# Shaping a nanobody against the toxin RelE

The surface this nanobody covers on RelE, a bacterial addiction module toxin, is mostly helical: a strip of leucines and other uncharged side chains, bordered by charged ones.

Target: MSPRLFKTKRFSMQVGKAWIDDDELREAFTEMLNGQGDNLGGGVWKKRLNANRHRSIVLAKGGHYWIYQFLYAKKDQSNISPRQLADLRKLAKTYGGLTEMEIQRLLDMKEFVEIPHE

Starting nanobody: QVQLQESGGGLVQAGGSLRLSCAASGHTVDPIGVGWFRQAPGKEREFVGAINGLDDSTSYADSVKDRFTISRDNAKNTVYLEMNNLKPEDTAVYYCAAALYLAEDLNREEVYFYWGQGTQVTVSS

A model of the two together, with the target as the first chain:
Amino acid sequence: MSPRLFKTKRFSMQVGKAWIDDDELREAFTEMLNGQGDNLGGGVWKKRLNANRHRSIVLAKGGHYWIYQFLYAKKDQSNISPRQLADLRKLAKTYGGLTEMEIQRLLDMKEFVEIPHE
Amino acid sequence: QVQLQESGGGLVQAGGSLRLSCAASGHTVDPIGVGWFRQAPGKEREFVGAINGLDDSTSYADSVKDRFTISRDNAKNTVYLEMNNLKPEDTAVYYCAAALYLAEDLNREEVYFYWGQGTQVTVSS
Repeated sequence: MSPRLFKTKRFSMQVGKAWIDDDELREAFTEMLNGQGDNLGGGVWKKRLNANRHRSIVLAKGGHYWIYQFLYAKKDQSNISPRQLADLRKLAKTYGGLTEMEIQRLLDMKEFVEIPHE
Repeated sequence: QVQLQESGGGLVQAGGSLRLSCAASGHTVDPIGVGWFRQAPGKEREFVGAINGLDDSTSYADSVKDRFTISRDNAKNTVYLEMNNLKPEDTAVYYCAAALYLAEDLNREEVYFYWGQGTQVTVSS
């Protein structure tokens, strides 16, 4: 299955405030697929942004779904806490069980926004 | 897929207390958010309260604030609704529901993909 990329409603608000567009998110995702990200295990991935070098993004991967979860700046947070990592691994596991119908329902509700790529 | 089973309902005198349980099971998925809803006879189902599965923060409907408390036992994959100072108007079928992602607003029914069968709570005067 081809990977699908999403951002949550909260993540969309964060990147909107930071003026980070989908092109930058797509670039970071492509680089992660090519091994240029930090795989923290359990479906959790972290990467520093290229055009916004003071910020990092965090994704949860479940199955072929990749979901941007949150954005943080170096000045506010040096790394993901153990509590955050455990919680993100739970999310990734949950995302791996989502059906196509459940994904569509999240898109219809605008809780997920799909980022086209390829 | 998540399966939910409520328990702990029953008959109680006004001013009394009950604790409802919502046990989650099924395929390896843990609920991310759990909400409680209730439906009184002849009324539409209404939000009672919810717990965020990531940080354990809670929110409540105004009508139950300060009387009801939601908590979670991660070891047992169970969420509790502690109901204190019960009133006859709390009489309803109580439902727990599970969200598979953390929505900004957990008081909306559409964010919950799985629902329990409900448990009856009856408060007599």

All structures and binding changes here are computed, not measured. Numbering is sequential along each chain, not an antibody scheme. Each variant is built on and compared with the working design, the best so far. Mutations are always in the nanobody, and the residues they touch are RelE's.

## 1. L100V and E110K

In CDR3, L100 rests on RelE's T94 and L98, while E110 touches M109 and hydrogen-bonds to R105 through backbone. Should both mutations be adopted, RelE is predicted to be held more tightly, so they carry forward.

V100 keeps only L98, K110 preserves the glutamate's contacts, and the nanobody's F113 gains M109. The loop may settle more snugly, though neither mutation can claim sole credit.

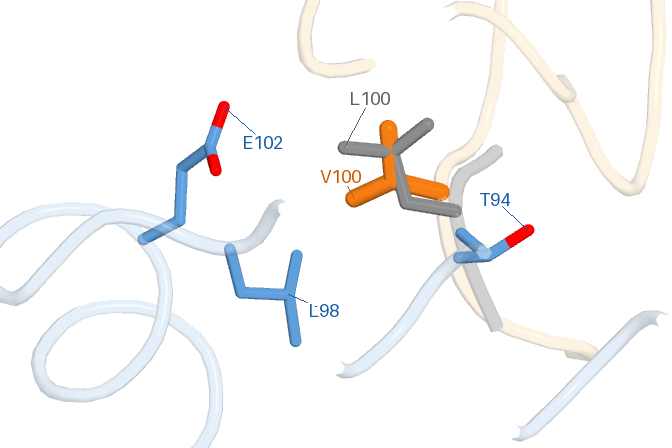
L100V beside T94, L98 and E102, with the old side chain gray, the new one orange and RelE's residues blue. The close-ups each come from a single predicted structure, whose polar contacts are dashed; the text counts only contacts that most of the models share.

## 2. L54W and Y101M

L54, in CDR2, lies against RelE's D87, K90 and L91; Y101, in CDR3, against L106 and E111. This variant is a weaker predicted binder than the working design and is dropped.

The pose shifts. W54 trades K90 and L91 for Q84 and L88, M101 adds Y95, and the nanobody's I32 loses T94. Tryptophan may fit the leucine's site poorly.

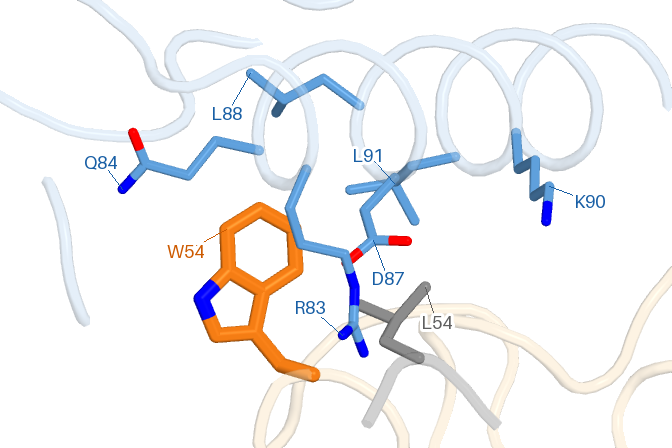
L54W among RelE's R83, Q84, D87, L88, K90 and L91.

## 3. V100E and F113W

V100 contacts RelE's L98, while F113, also in CDR3, spans E102, R105, L106 and M109. Predicted affinity falls sharply, and the pair is discarded.

The model finds no reliable pose, so new contacts cannot be read. A charge against leucine or an oversized ring could each be responsible.

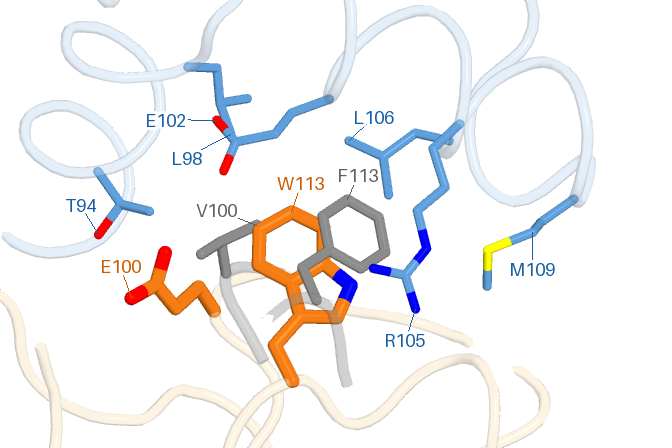
V100E and F113W with RelE's T94, L98, E102, R105, L106 and M109.

## 4. L54R and Y101F

L54 covers RelE's D87, K90 and L91, and Y101 meets L106 and E111. This variant is expected to bind less tightly than the working design, which stays.

F101 keeps the tyrosine's partners. R54 forms a salt bridge with D87 but gives up K90 and L91, suggesting that an exposed charge pair cannot replace nonpolar packing here.

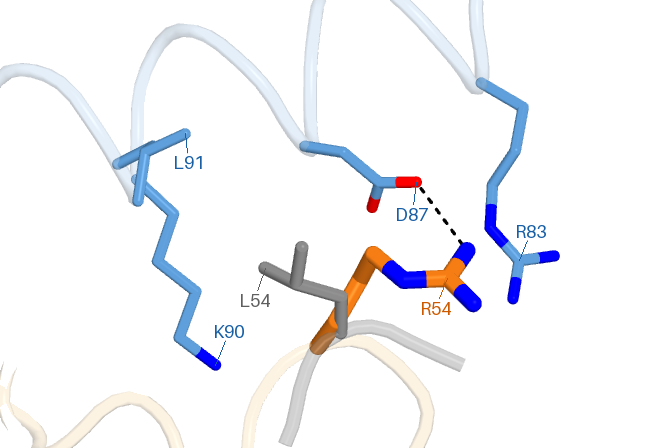
L54R near RelE's R83, D87, K90 and L91.

## 5. Y101F and E104Q

Y101 sits on RelE's L106 and E111, while CDR3's E104 forms a salt bridge with R10. With both mutations, RelE is predicted to be held about equally tightly, and neither is kept.

F101 adds M109, and Q104 has no stable partner. Unless the effects cancel, both hydroxyl and salt bridge are dispensable, which points to L54R as the previous variant's problem.

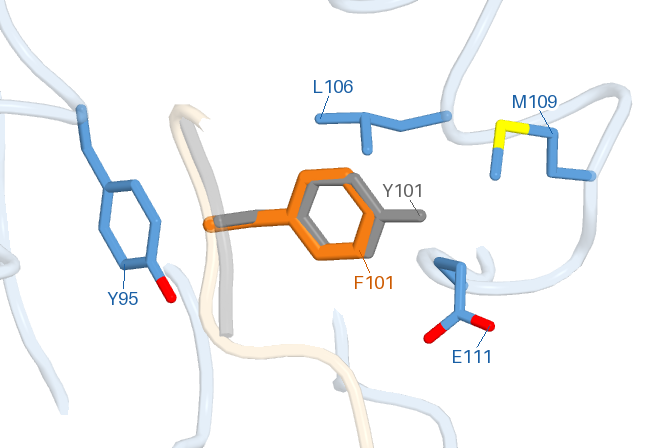
Y101F beside RelE's Y95, L106, M109 and E111.

## 6. D30W and G53Y

CDR1's D30 only grazes RelE's T94, as CDR2's G53 does K90. The variant is a weaker binder in the model and is set aside.

W30 leans on K90 and makes a backbone hydrogen bond to T94, while Y53 finds no lasting contact. The contacts don't explain the loss, though large aromatic rings might strain these loops.

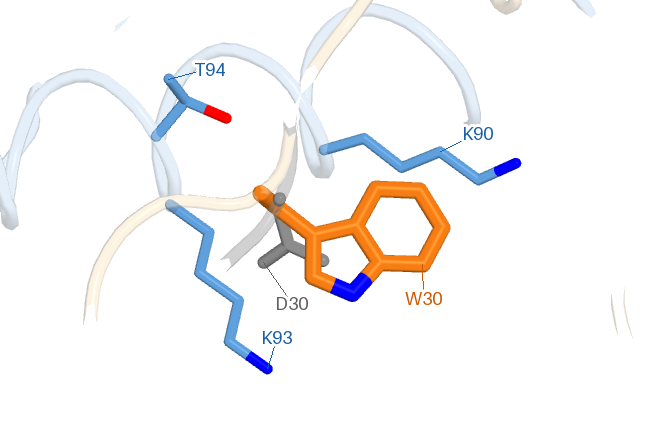
D30W near RelE's K90, K93 and T94.

## 7. V100I and V111L

V100 rests on RelE's L98, and V111, also in CDR3, brushes M109. Computed affinity is reduced, so both valines stay.

I100 additionally reaches E102, while L111 remains peripheral. The nanobody's Y112 loses its backbone hydrogen bond to RelE's R105, and its R108 approaches the like-charged K9. Even a little extra bulk may displace CDR3.

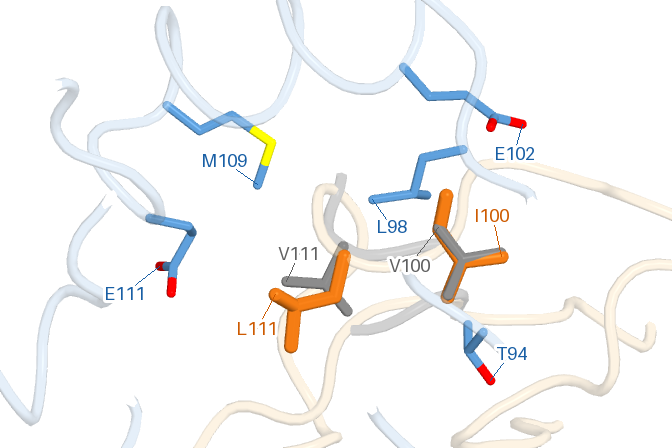
V100I and V111L with RelE's T94, L98, E102, M109 and E111.

## 8. L102D and E104D

The nanobody's L102, in CDR3, has no stable partner, and E104 pairs with RelE's R10. This variant is expected to bind more tightly and becomes the working design.

D102 hydrogen-bonds to Q69 and lies against L91, while the shorter D104 barely reaches R10. Turning an idle leucine into a polar contact is a plausible, though not isolated, source of the gain.

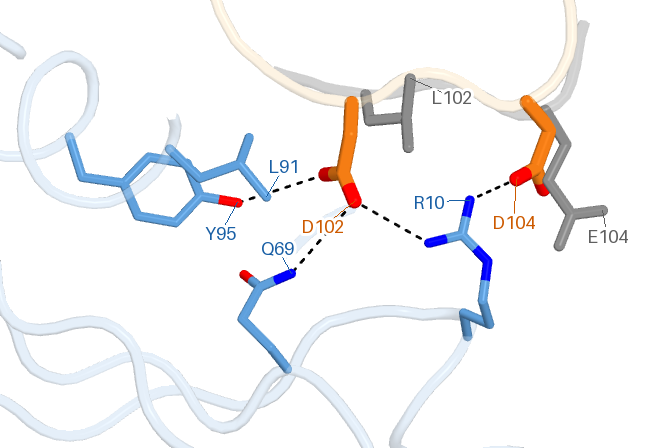
L102D and E104D with RelE's R10, Q69, L91 and Y95.

## 9. G53L

G53 makes only glancing contact with RelE's K90. With leucine here, RelE is predicted to be held more tightly, and the mutation is kept.

L53 hardly touches K90 either. Elsewhere, the nanobody's D30 gains a salt bridge with K93, and its D102 loses the bond to Q69. The benefit looks indirect: leucine may steady the neighboring loops in a way the bulkier tyrosine might not.

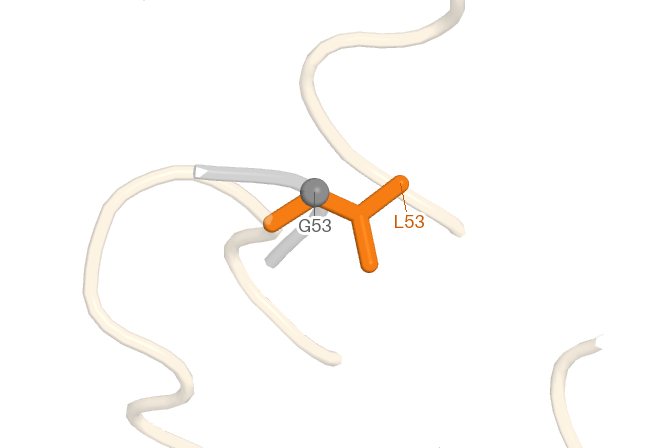
G53L, with no RelE residue close enough to draw.

## 10. T28K and V34I

In CDR1, T28 skims RelE's G97, and V34 makes no regular contact. The variant is a stronger predicted binder, so both mutations carry forward.

Neither new side chain gains a partner, but the nanobody's Q1 now hydrogen-bonds to RelE's E102. A subtle adjustment around CDR1 is possible, but the contacts leave the cause unclear.

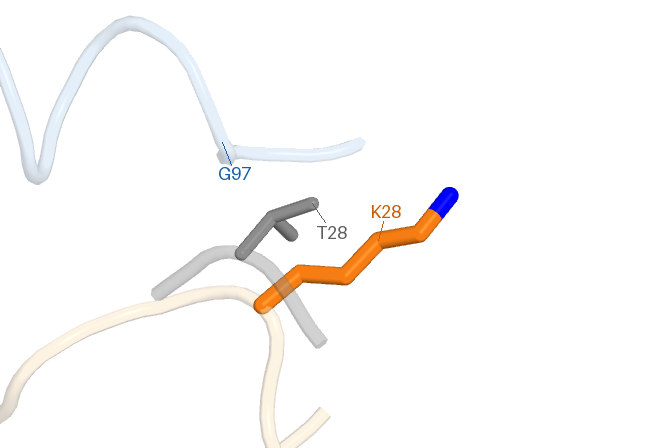
T28K beside RelE's G97.

## 11. K110I

K110 lies against RelE's M109. Predicted affinity with isoleucine is essentially unchanged, and lysine stays.

I110 retains M109 and makes a backbone hydrogen bond to R105. The nanobody's Y101 gains M109, while Q1 loses its hydrogen bond. Packing at position 110 apparently needs no charge.

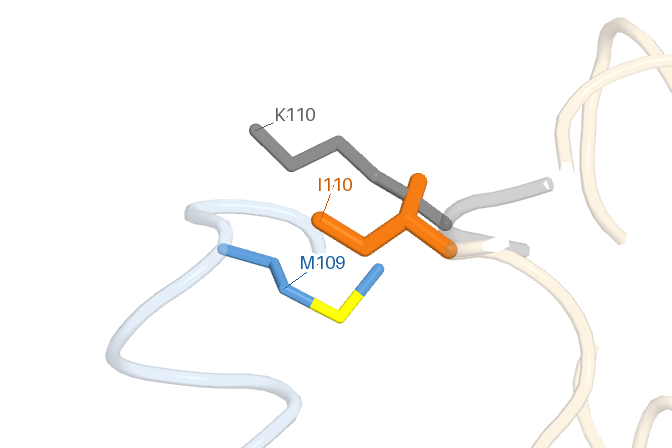
K110I beside RelE's M109.

## 12. I32L and D55N

CDR1's I32 sits on RelE's L91 and T94, while CDR2's D55 grazes R83. This variant is expected to bind about as tightly as the working design and is not adopted.

Both replacements keep the same partners, as their similar sizes would suggest. The nanobody's D102 gains a backbone hydrogen bond to Y95 and L54 loses D87, changes that may offset each other.

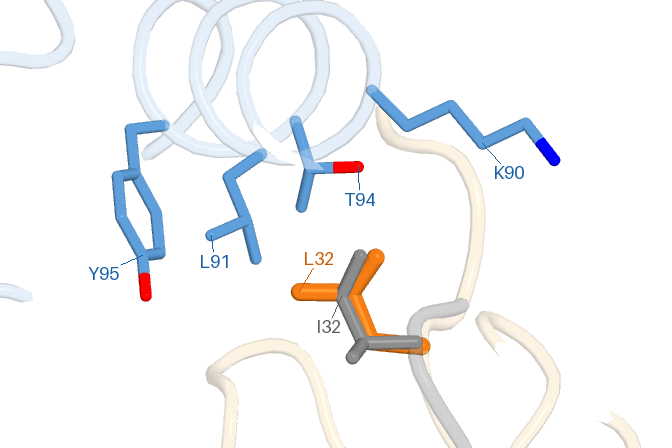
I32L among RelE's K90, L91, T94 and Y95.

## 13. D30G and L54G

D30 has a salt bridge to RelE's K93 and a backbone hydrogen bond to T94, while L54 covers D87, K90 and L91. With both glycines, RelE is predicted to be held far more weakly, and they are rejected.

G30 keeps only the backbone bond. G54 loses L91 and scarcely reaches the others. Lost side-chain contacts and floppier loops probably both contribute.

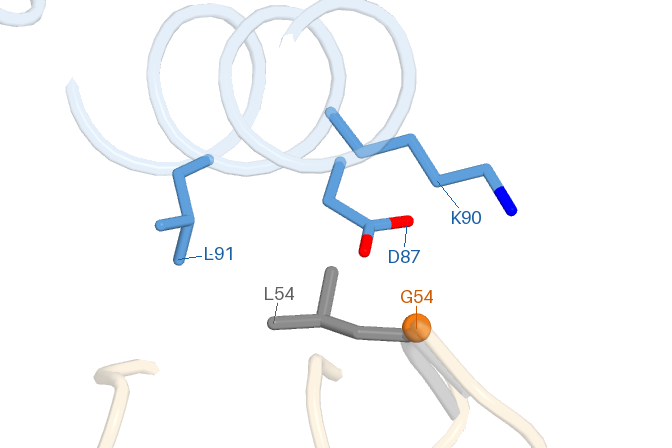
L54G with RelE's D87, K90 and L91.

## 14. D55S and Y101R

D55 lightly touches RelE's R83, and Y101 rests on L106 and E111. This variant is a much weaker binder in the model and is discarded.

The nanobody repositions, neither new residue holds a contact, and its D102 leaves L91. Since position 55 is peripheral and tolerates asparagine, the likelier cause is a charged arginine replacing the ring against L106.

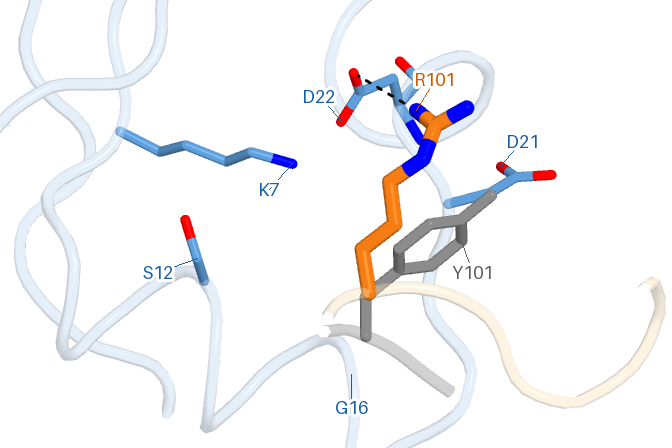
Y101R, with the earlier binder overlaid on this variant's pose, near RelE's K7, S12, G16, D21 and D22.

## 15. D105Y and K110E

The nanobody's D105, in CDR3, has no regular partner, while K110 touches RelE's M109. Computed affinity is about the same, so the working design stands.

Y105 also stays unengaged. E110 keeps M109 and bonds to RelE's R105 through backbone. This apparent indifference to charge hints that L100V drove the first variant's gain.

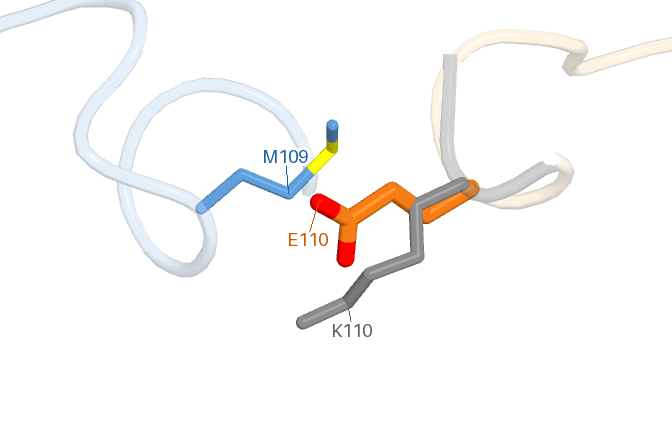
K110E beside RelE's M109.

## 16. D55N and D104E

D55 brushes RelE's R83, and in the working design D104 forms a salt bridge with R10. The variant is expected to bind about equally well and is not kept.

N55 and E104 preserve those contacts. Either acid seems to serve at 104, suggesting that L102D mattered more in variant 8.

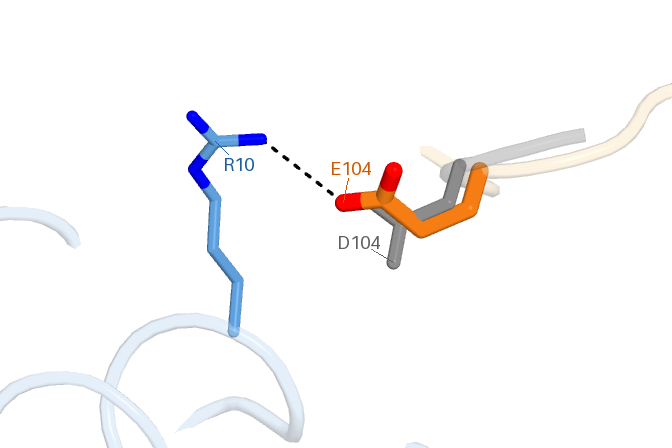
D104E beside RelE's R10.

## What RelE wants from a binder

The best design is variant 10, carrying T28K, V34I, G53L, L100V, L102D, E104D and E110K. Its modelled interface is confident, and its predicted binding is far stronger than the starting nanobody's.

Final nanobody: QVQLQESGGGLVQAGGSLRLSCAASGHKVDPIGIGWFRQAPGKEREFVGAINLLDDSTSYADSVKDRFTISRDNAKNTVYLEMNNLKPEDTAVYYCAAAVYDADDLNREKVYFYWGQGTQVTVSS

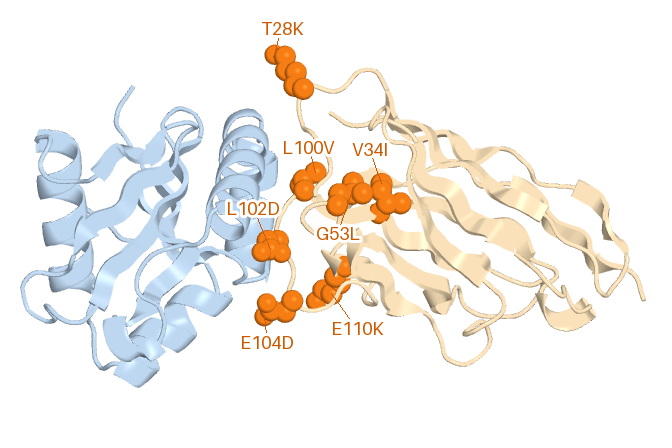
The final complex, with RelE pale blue, the nanobody pale orange and side chains that differ from the start as orange spheres.

The predictions favor closely fitted nonpolar side chains along the strip: isoleucine or leucine at 32 and leucine at 54 against RelE's L91, valine at 100 against L98, and tyrosine or phenylalanine at 101 and phenylalanine at 113 against L106. Leucine at 53 seems to help indirectly.

Around the border, the favored design pairs its D30 with RelE's K93, its D102 and D104 with R10, and its R108 with E111. Positions 55, 104, 105 and 110 appear more forgiving.

The predictions disfavor variants with tryptophan, arginine or glycine at 54, methionine or arginine at 101, or extra bulk or charge around 100, 111 and 113. Those mutations all came in pairs, so individual blame is uncertain, but the pattern favors keeping the nonpolar packing intact and placing charges at its edges.